Engineer: A proline sits near the start of a helix in our target, a phosphotyrosine protein phosphatase I domain-containing protein from Cuniculiplasma, and an 82-residue minibinder lies across it.

The target sequence is MNKNRILFLCVENSARSKMAEAYGNHIGLTCKSAGTLPGTSINPLAIEVMEELGIHINLTLPKKMDAEMLQWADMVIIMGCSAEDSCPAPLVAGLKKKMVDWELEDPKGKSLEEVRSIRDQIIKKVGELSSELS

The starting binder is QKITEEDLERLVERFMQLFGPYFKGWTPEEAEEFLREHGKVLVRILMRQEGFESEEIERKADELLERVIKRMKERLEEEARQ

Computed backbone of the complex, before any changes:
């Protein structure tokens, strides 16, 4: 049983954290995702670029991070929120969790090609994470 | 699992719940263009998540897409009148 439970966080839980969750679970990690101020919809382009690789994002609405998710996680990965007022980094740091901020660009409003590039960065970072944990 | 008319109506409503908010503020023409380019992927994934088999998905995906486009344009036209 894999004991490394990973929580991917961004502000909206509409694209970056959803893609990371999907890929992480696809390669055998145990992943969930959430947002600090969840958006109202999954970004359709994030879904499309993951489907190009045969990877399926679970079609659920963006969801808010809660205490149960934080308790569940062994590690928290922040997708990028250094300029956001809703960034969870200070809260997570106070809870003695392993935390990393990947500082990934927000795909909101970007072209399919730009979203594909962000996807590729996520795949690289999740793959490196998986290698470090094995 | 065979897709019925009731299933199609339910799938349209689910699509609107999941993605309707994404298009808020778009013109109907912008939304239609986007959905014609990207929407077939979305309807296929929705149908798969609802448990339909690949053969049924391929048979009904184009019809579901047209219904979704129609419903999204109607919603956006209503929004524009407010």
């Amino acid at each position: 049983m894999n004991k490394n439970r990973i929580l991917f966080l961004c502000v909206e839980n509409s694209a970056r954290s959803k893609m990371a969750e999907a890929y992480g679970n696809h390669i055998g990690l145990t992943c969930k995702s959430a947002g600090t101020l969840p958006g109202t919809s999954i970004n359709p382009l994030a879904i499309e670029v993951m489907e190009e690789l045969g990877i399926h994002i679970n079609l659920t609405l963006p969801k808010k991070m809660d205490a149960e998710m934080l308790q569940w996680a062994d590690m928290v990965i922040i997708m990028g929120c250094s300029a956001e007022d809703s960034c969870p980094a200070p809260l997570v740091a106070g809870l003695k969790k392993k935390m990393v901020d990947w500082e990934l660009e927000d795909p909101k409003g970007k072209s399919l090609e730009e979203v594909r590039s962000i996807r590729d960065q996520i795949i690289k970072k999740v793959g490196e994470l998986s290698s470090e944990l094995s | 699992q065979k897709i019925t008319e009731e299933d199609l109506e339910r799938l349209v409503e689910r699509f609107m719940q999941l993605f309707g908010p994404y298009f808020k503020g778009w013109t109907p023409e912008e939304a239609e263009e986007f959905l014609r380019e990207h929407g077939k992927v979305l309807v296929r994934i929705l149908m798969r998540q609802e448990g339909f088999e690949s053969e049924e998905i391929e048979r009904k995906a184009d019809e579901l897409l047209e219904r979704v486009i129609k419903r999204m344009k109607e919603r956006l036209e209503e929004e524009a009148r407010q």

How do they meet?

Analyst: That proline is P44. The binder's first helix rests F19 and Y22 on it, and its second adds F34 and L42. The second helix also runs past the target's E48 and E51 to a loop carrying H56 and L59. All structures and binding effects here are computed estimates that experiments would have to confirm.

Engineer: What happens with Y22->N, in the binder's first helix?

Analyst: It is predicted to bind far more weakly than the start. The tyrosine lies against the target's N43 and P44, while the asparagine variant has no reliable placement. A small polar amide probably cannot replace the ring's broad surface.

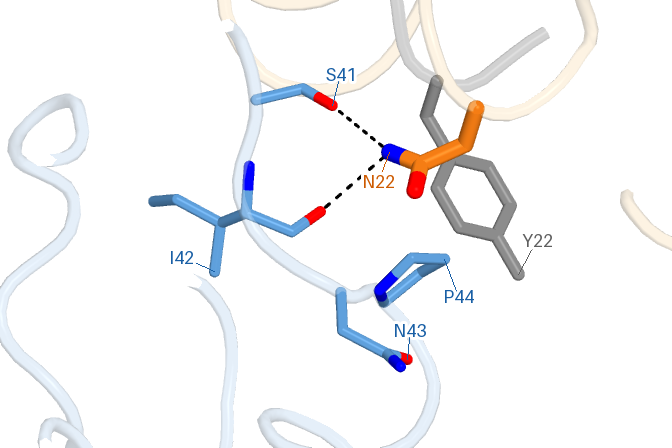
Y22->N beside target S41, I42, N43 and P44, with the old side chain gray, the new one orange and target residues blue. In every panel, a dashed line is a polar contact in that particular model; the discussion ignores those that don't recur across predictions.

Engineer: And F19->E, one turn earlier?

Analyst: That comes out far behind in the prediction. Phenylalanine covers the target's P44 and I47, and with glutamate the binding arrangement becomes uncertain. Burying a charge against those nonpolar residues would likely be costly.

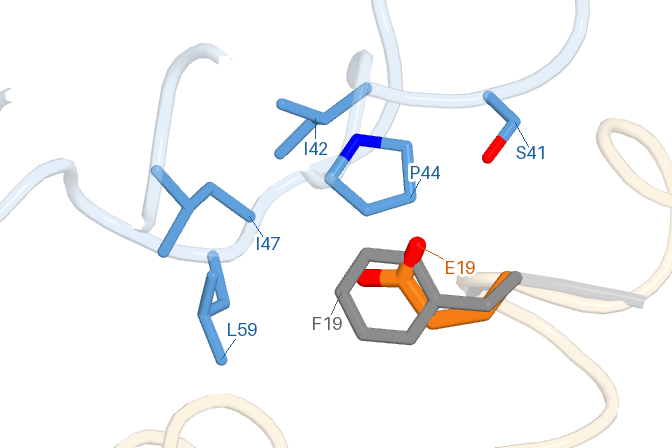
F19->E, laid onto the earlier design's pose, near target I42, P44 and I47.

Engineer: How about Q17->N with L46->I, one swap in each helix?

Analyst: The prediction is about level, so the start remains the current lead. Either amide at 17 only grazes the target's L61. Isoleucine gives up leucine's contact with target L59, and the binder's I45 and Q49 lose interactions there too. The contacts don't explain why this costs so little.

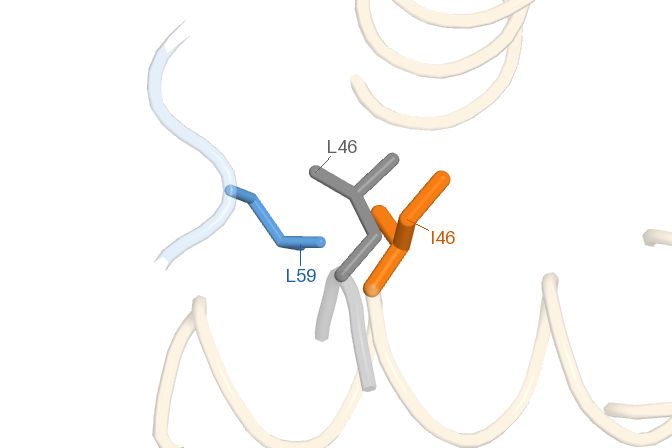
L46->I beside target L59.

Engineer: What about F34->L together with Q49->E, both in the second helix?

Analyst: The pair underperforms badly in silico. In the current lead, F34 rests on the target's P44 and L45, while Q49 touches target L59 and hydrogen-bonds to its backbone. The variant has no dependable pose, and this candidate cannot separate the two swaps.

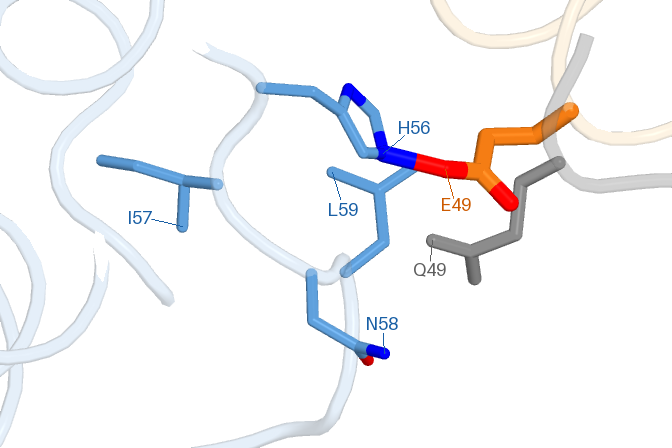
Q49->E beside target H56, I57, N58 and L59.

Engineer: And Q49->E on its own?

Analyst: It comes out ahead in the prediction and becomes the current lead. Glutamate still lies against target L59, but the backbone hydrogen bond goes, as do contacts from the binder's I45 and L46 to that leucine. Those losses don't explain the gain. The result does point to F34->L as the pair's likely problem.

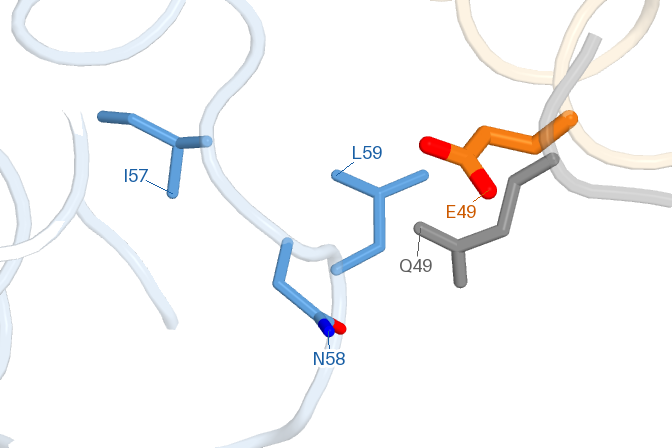
Q49->E near target I57, N58 and L59.

Engineer: With E49 in place, what does I45->L do in the second helix?

Analyst: This candidate is predicted to bind much more tightly and takes over as the current lead. Isoleucine touches the target's E51, whereas leucine reaches its H56 and L59. The binder's L46 also regains target L59, though the binder's R48 loses its salt bridge to E51. Leucine branches farther from the backbone, which may fit this loop better, and it generally suits helices.

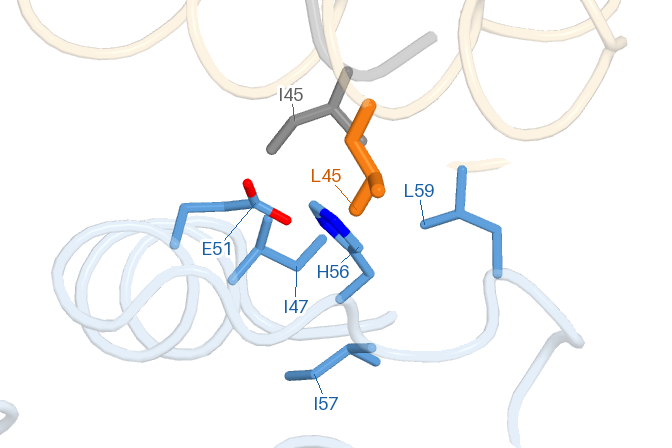
I45->L among target I47, E51, H56, I57 and L59.

Engineer: What if the binder takes F34->Y?

Analyst: It falls behind the current lead in the prediction. Phenylalanine touches both P44 and L45 of the target, but tyrosine keeps only P44. The added hydroxyl may nudge the ring away from the nonpolar leucine.

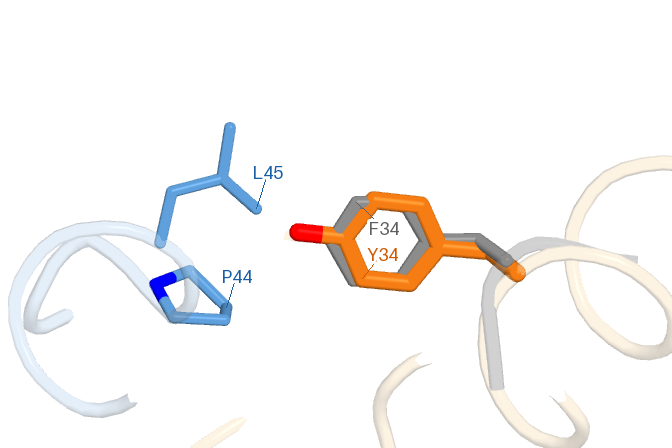
F34->Y beside target P44 and L45.

Engineer: Back in the first helix, how does F19->V fare?

Analyst: Predicted binding is far weaker. The ring's packing on the target's P44 and I47 gives way to an uncertain pose. Valine is nonpolar yet fares poorly like glutamate, so size and shape probably matter as well.

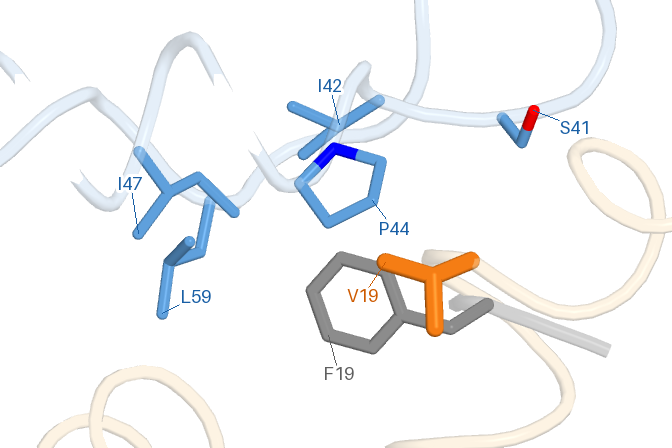
F19->V near target I42, P44, I47 and L59.

Engineer: And next door, L18->R?

Analyst: It underperforms by a wide margin in silico. Leucine sits against the target's L59 and L61, with its backbone hydrogen-bonded to target S41. Arginine still touches both leucines but bonds to the L59 backbone instead, and the binder's F19 loses target P44. The long, charged side chain may disturb how the helix sits.

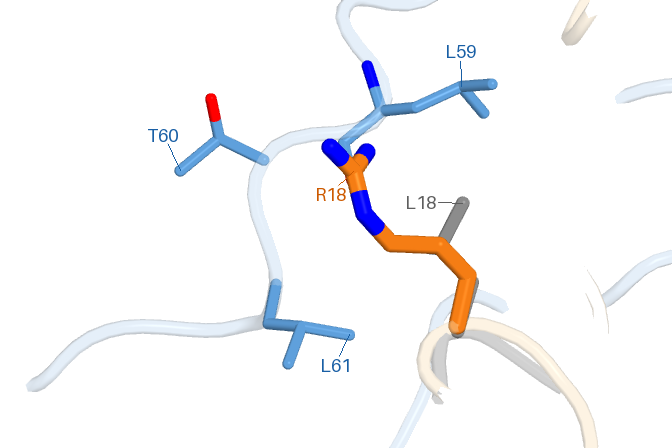
L18->R beside target L59, T60 and L61.

Engineer: What comes of Q17->E with P21->G, in the same helix?

Analyst: Together they outperform the current lead in silico, and both carry forward. E17 settles on the target's L61, which glutamine only brushes. G21 barely reaches target T40, where proline makes contact. The binder's L18 trades its bond to S41 for a backbone-to-backbone one with target I42, F19 gains I42 too, and R14 hydrogen-bonds to the target's L59 backbone. Removing a rigid proline may let the helix reseat, but neither swap can be credited alone.

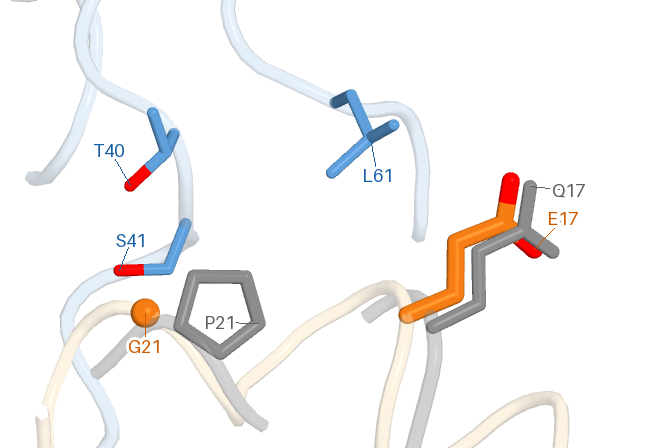
P21->G and Q17->E near target T40, S41 and L61.

Engineer: What about E5->D, near the binder's N-terminus?

Analyst: Predicted binding is essentially unchanged, and the current lead keeps E5. Neither residue has a lasting contact with the target, and the charge stays the same.

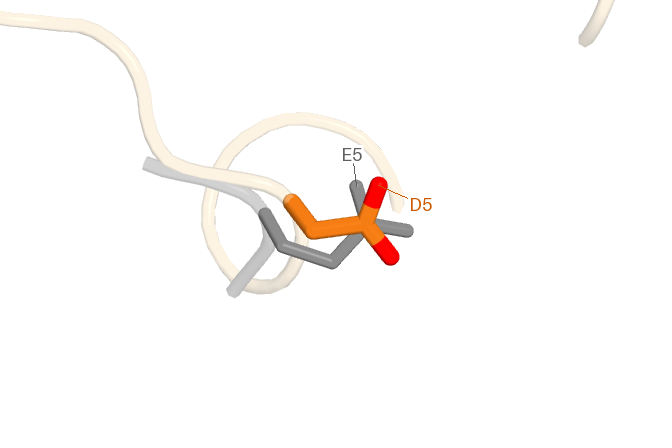
E5->D, with no target residue close enough to draw.

Engineer: In the second helix again, how does F34->S do?

Analyst: The prediction puts it far behind. Phenylalanine spans the target's P44 and L45, while serine holds no stable contact. It is presumably too short and polar to cover them.

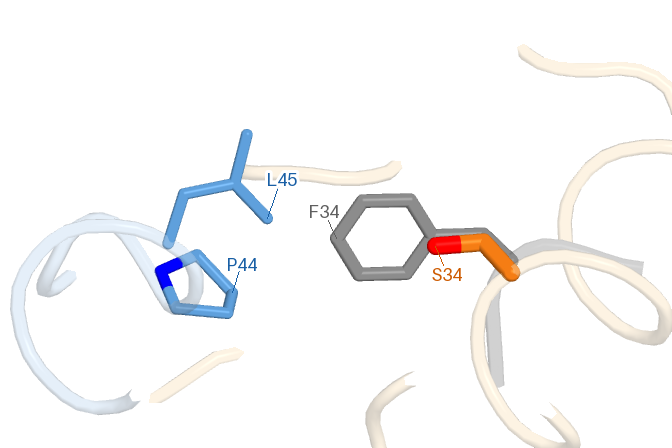
F34->S near target P44 and L45.

Engineer: One turn along, what does H38->K do?

Analyst: It is predicted to bind more weakly. Histidine touches the target's L45, E48 and L112 and hydrogen-bonds to E48. Lysine keeps the first two and forms a salt bridge with E48, but misses L112. The binder's F19 also loses target P44, and its V41 loses E48. Pairing charges apparently doesn't make up for the ring's fit.

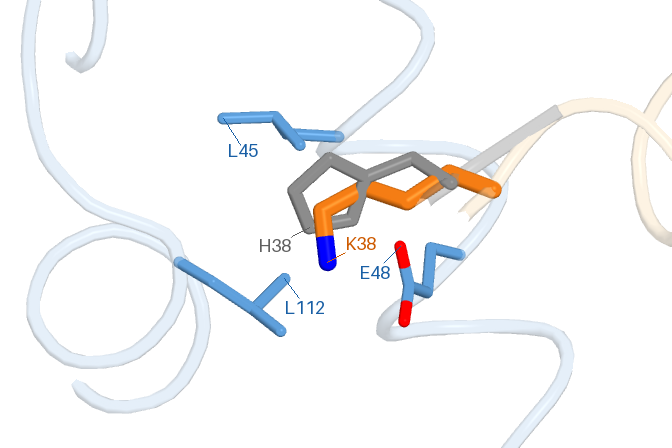
H38->K beside target L45, E48 and L112.

Engineer: And the opposite charge, H38->D?

Analyst: That underperforms heavily in silico. Aspartate loses the hydrogen bond and the target's L45 and L112, and puts a negative charge beside target E48, where repulsion is likely. The binder's R48 and E49 gain polar contacts with target E51 and H56, but its V41 and L45 lose packing.

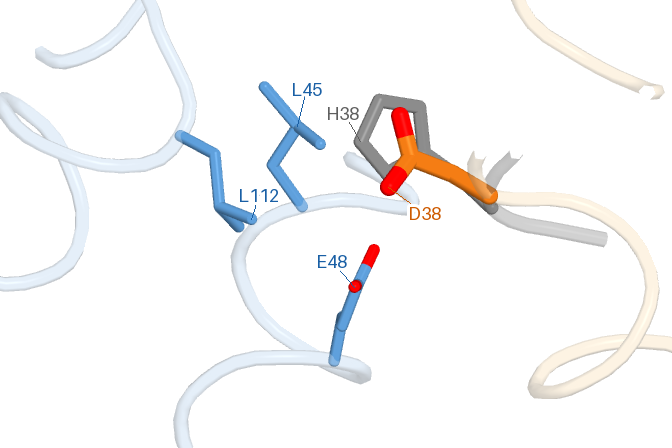
H38->D beside target L45, E48 and L112.

Engineer: How does H38->F do when combined with L46->Y?

Analyst: This candidate comes out far behind in the prediction, with no trustworthy pose. Phenylalanine cannot make histidine's hydrogen bond to target E48, and tyrosine is bulkier than the leucine resting on target L59. Either could be responsible.

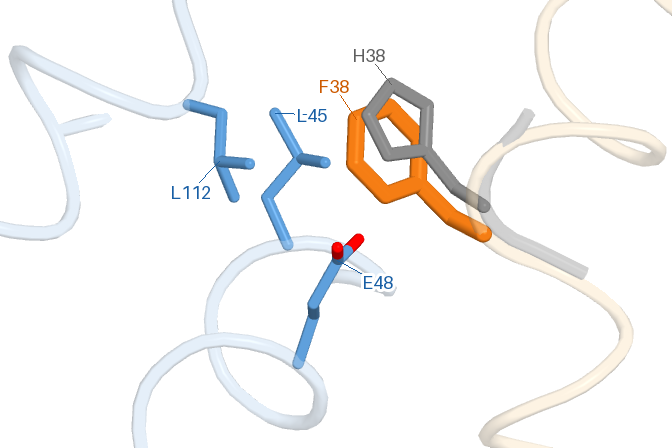
H38->F, laid onto the earlier design's pose, near target L45, E48 and L112.

Engineer: What about a larger ring, F34->W?

Analyst: Much weaker binding is predicted. Tryptophan touches the target's P44 and L45 just as phenylalanine does, and the binder's E49 gains a hydrogen bond to the target's L59 backbone. However, the binder's H38 loses target L45, so the extra bulk may crowd that neighbor.

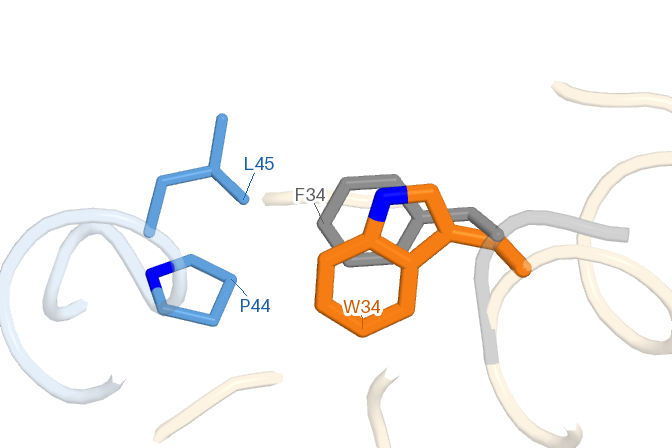
F34->W beside target P44 and L45.

Engineer: And L46->Y by itself?

Analyst: In silico it underperforms severely. Tyrosine touches target L59 as leucine does, but the binder's E17 loses target L61, its L45 loses I47, and its R48 loses the hydrogen bond to H56. The ring may force the helices to shift. This swap could account for the earlier pair's result, leaving H38->F unresolved.

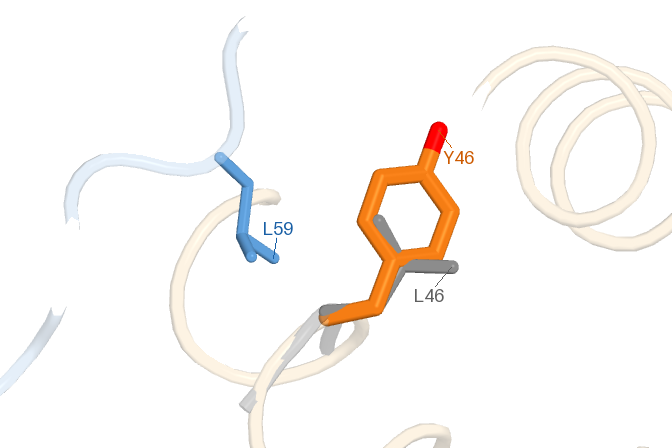
L46->Y beside target L59.

Engineer: How does F34->V compare?

Analyst: It lands far behind the current lead in the prediction. Valine has no persistent contact with the target's P44 or L45, both of which phenylalanine covers. Being nonpolar seems insufficient without the reach.

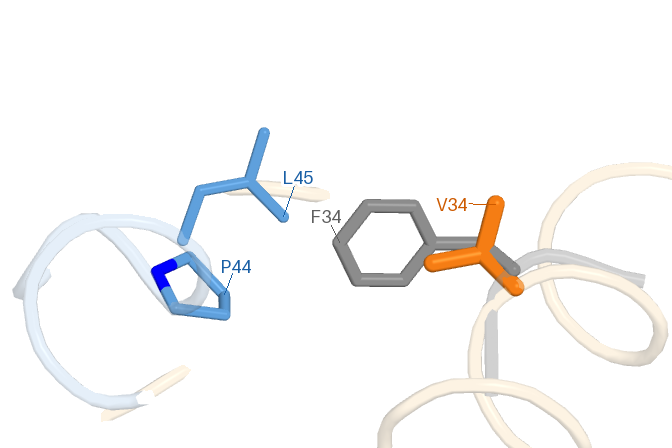
F34->V near target P44 and L45.

Engineer: And H38->I?

Analyst: Binding is predicted to be far weaker. Isoleucine touches the target's P44 and E48, but gives up L45, L112 and the hydrogen bond. The binder's F19 loses target P44, and its L45 loses E51. As with lysine and aspartate, histidine's blend of flat shape and polarity is probably missed.

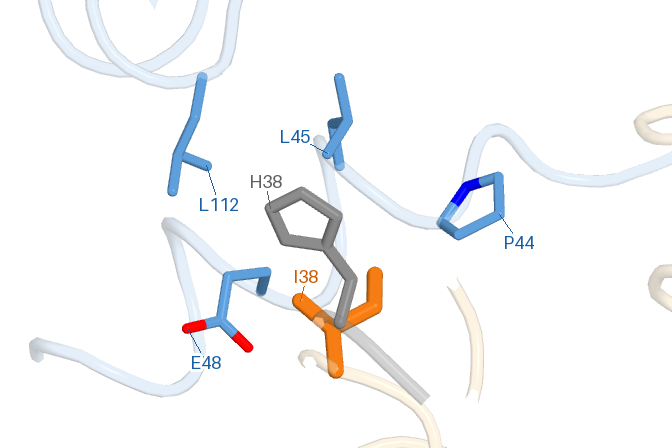
H38->I among target P44, L45, E48 and L112.

Engineer: Which design is best overall?

Analyst: The one carrying Q17->E, P21->G, I45->L and Q49->E. It comes out far ahead of the start in the prediction, with a confidently modelled interface.

Its sequence is QKITEEDLERLVERFMELFGGYFKGWTPEEAEEFLREHGKVLVRLLMREEGFESEEIERKADELLERVIKRMKERLEEEARQ

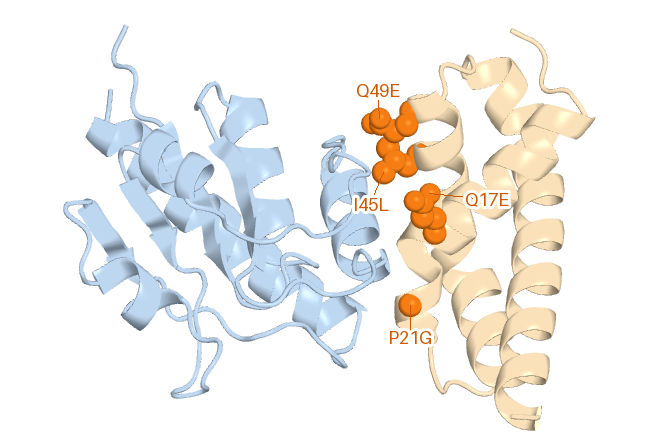
The final complex, with the target pale blue, the binder pale orange and side chains that differ from the start as orange spheres.

Engineer: So what does this target want from a binder?

Analyst: The predictions favor covering the target's P44 and its neighbors with binder F19, Y22 and F34, with L42 alongside. Position 34 appears to need phenylalanine's particular fit, since smaller, larger and hydroxyl-bearing replacements all fall behind. At binder position 38, they favor histidine, which hydrogen-bonds to the target's E48 while touching its L45 and L112.

Around target L59, they favor leucines at binder positions 18, 45 and 46, with the largest modelled gain coming from leucine at 45. Glutamate is preferred to glutamine at 49, and E17 with G21 is favored as a pair, accompanied by new hydrogen bonds to the target's backbone.

They argue against shrinking the binder's aromatic side chains, putting arginine at 18 or glutamate at 19, placing an acid at 38 beside target E48, or fitting tyrosine at 46. An added salt bridge or hydrogen bond is not expected to pay off when it costs the surrounding packing.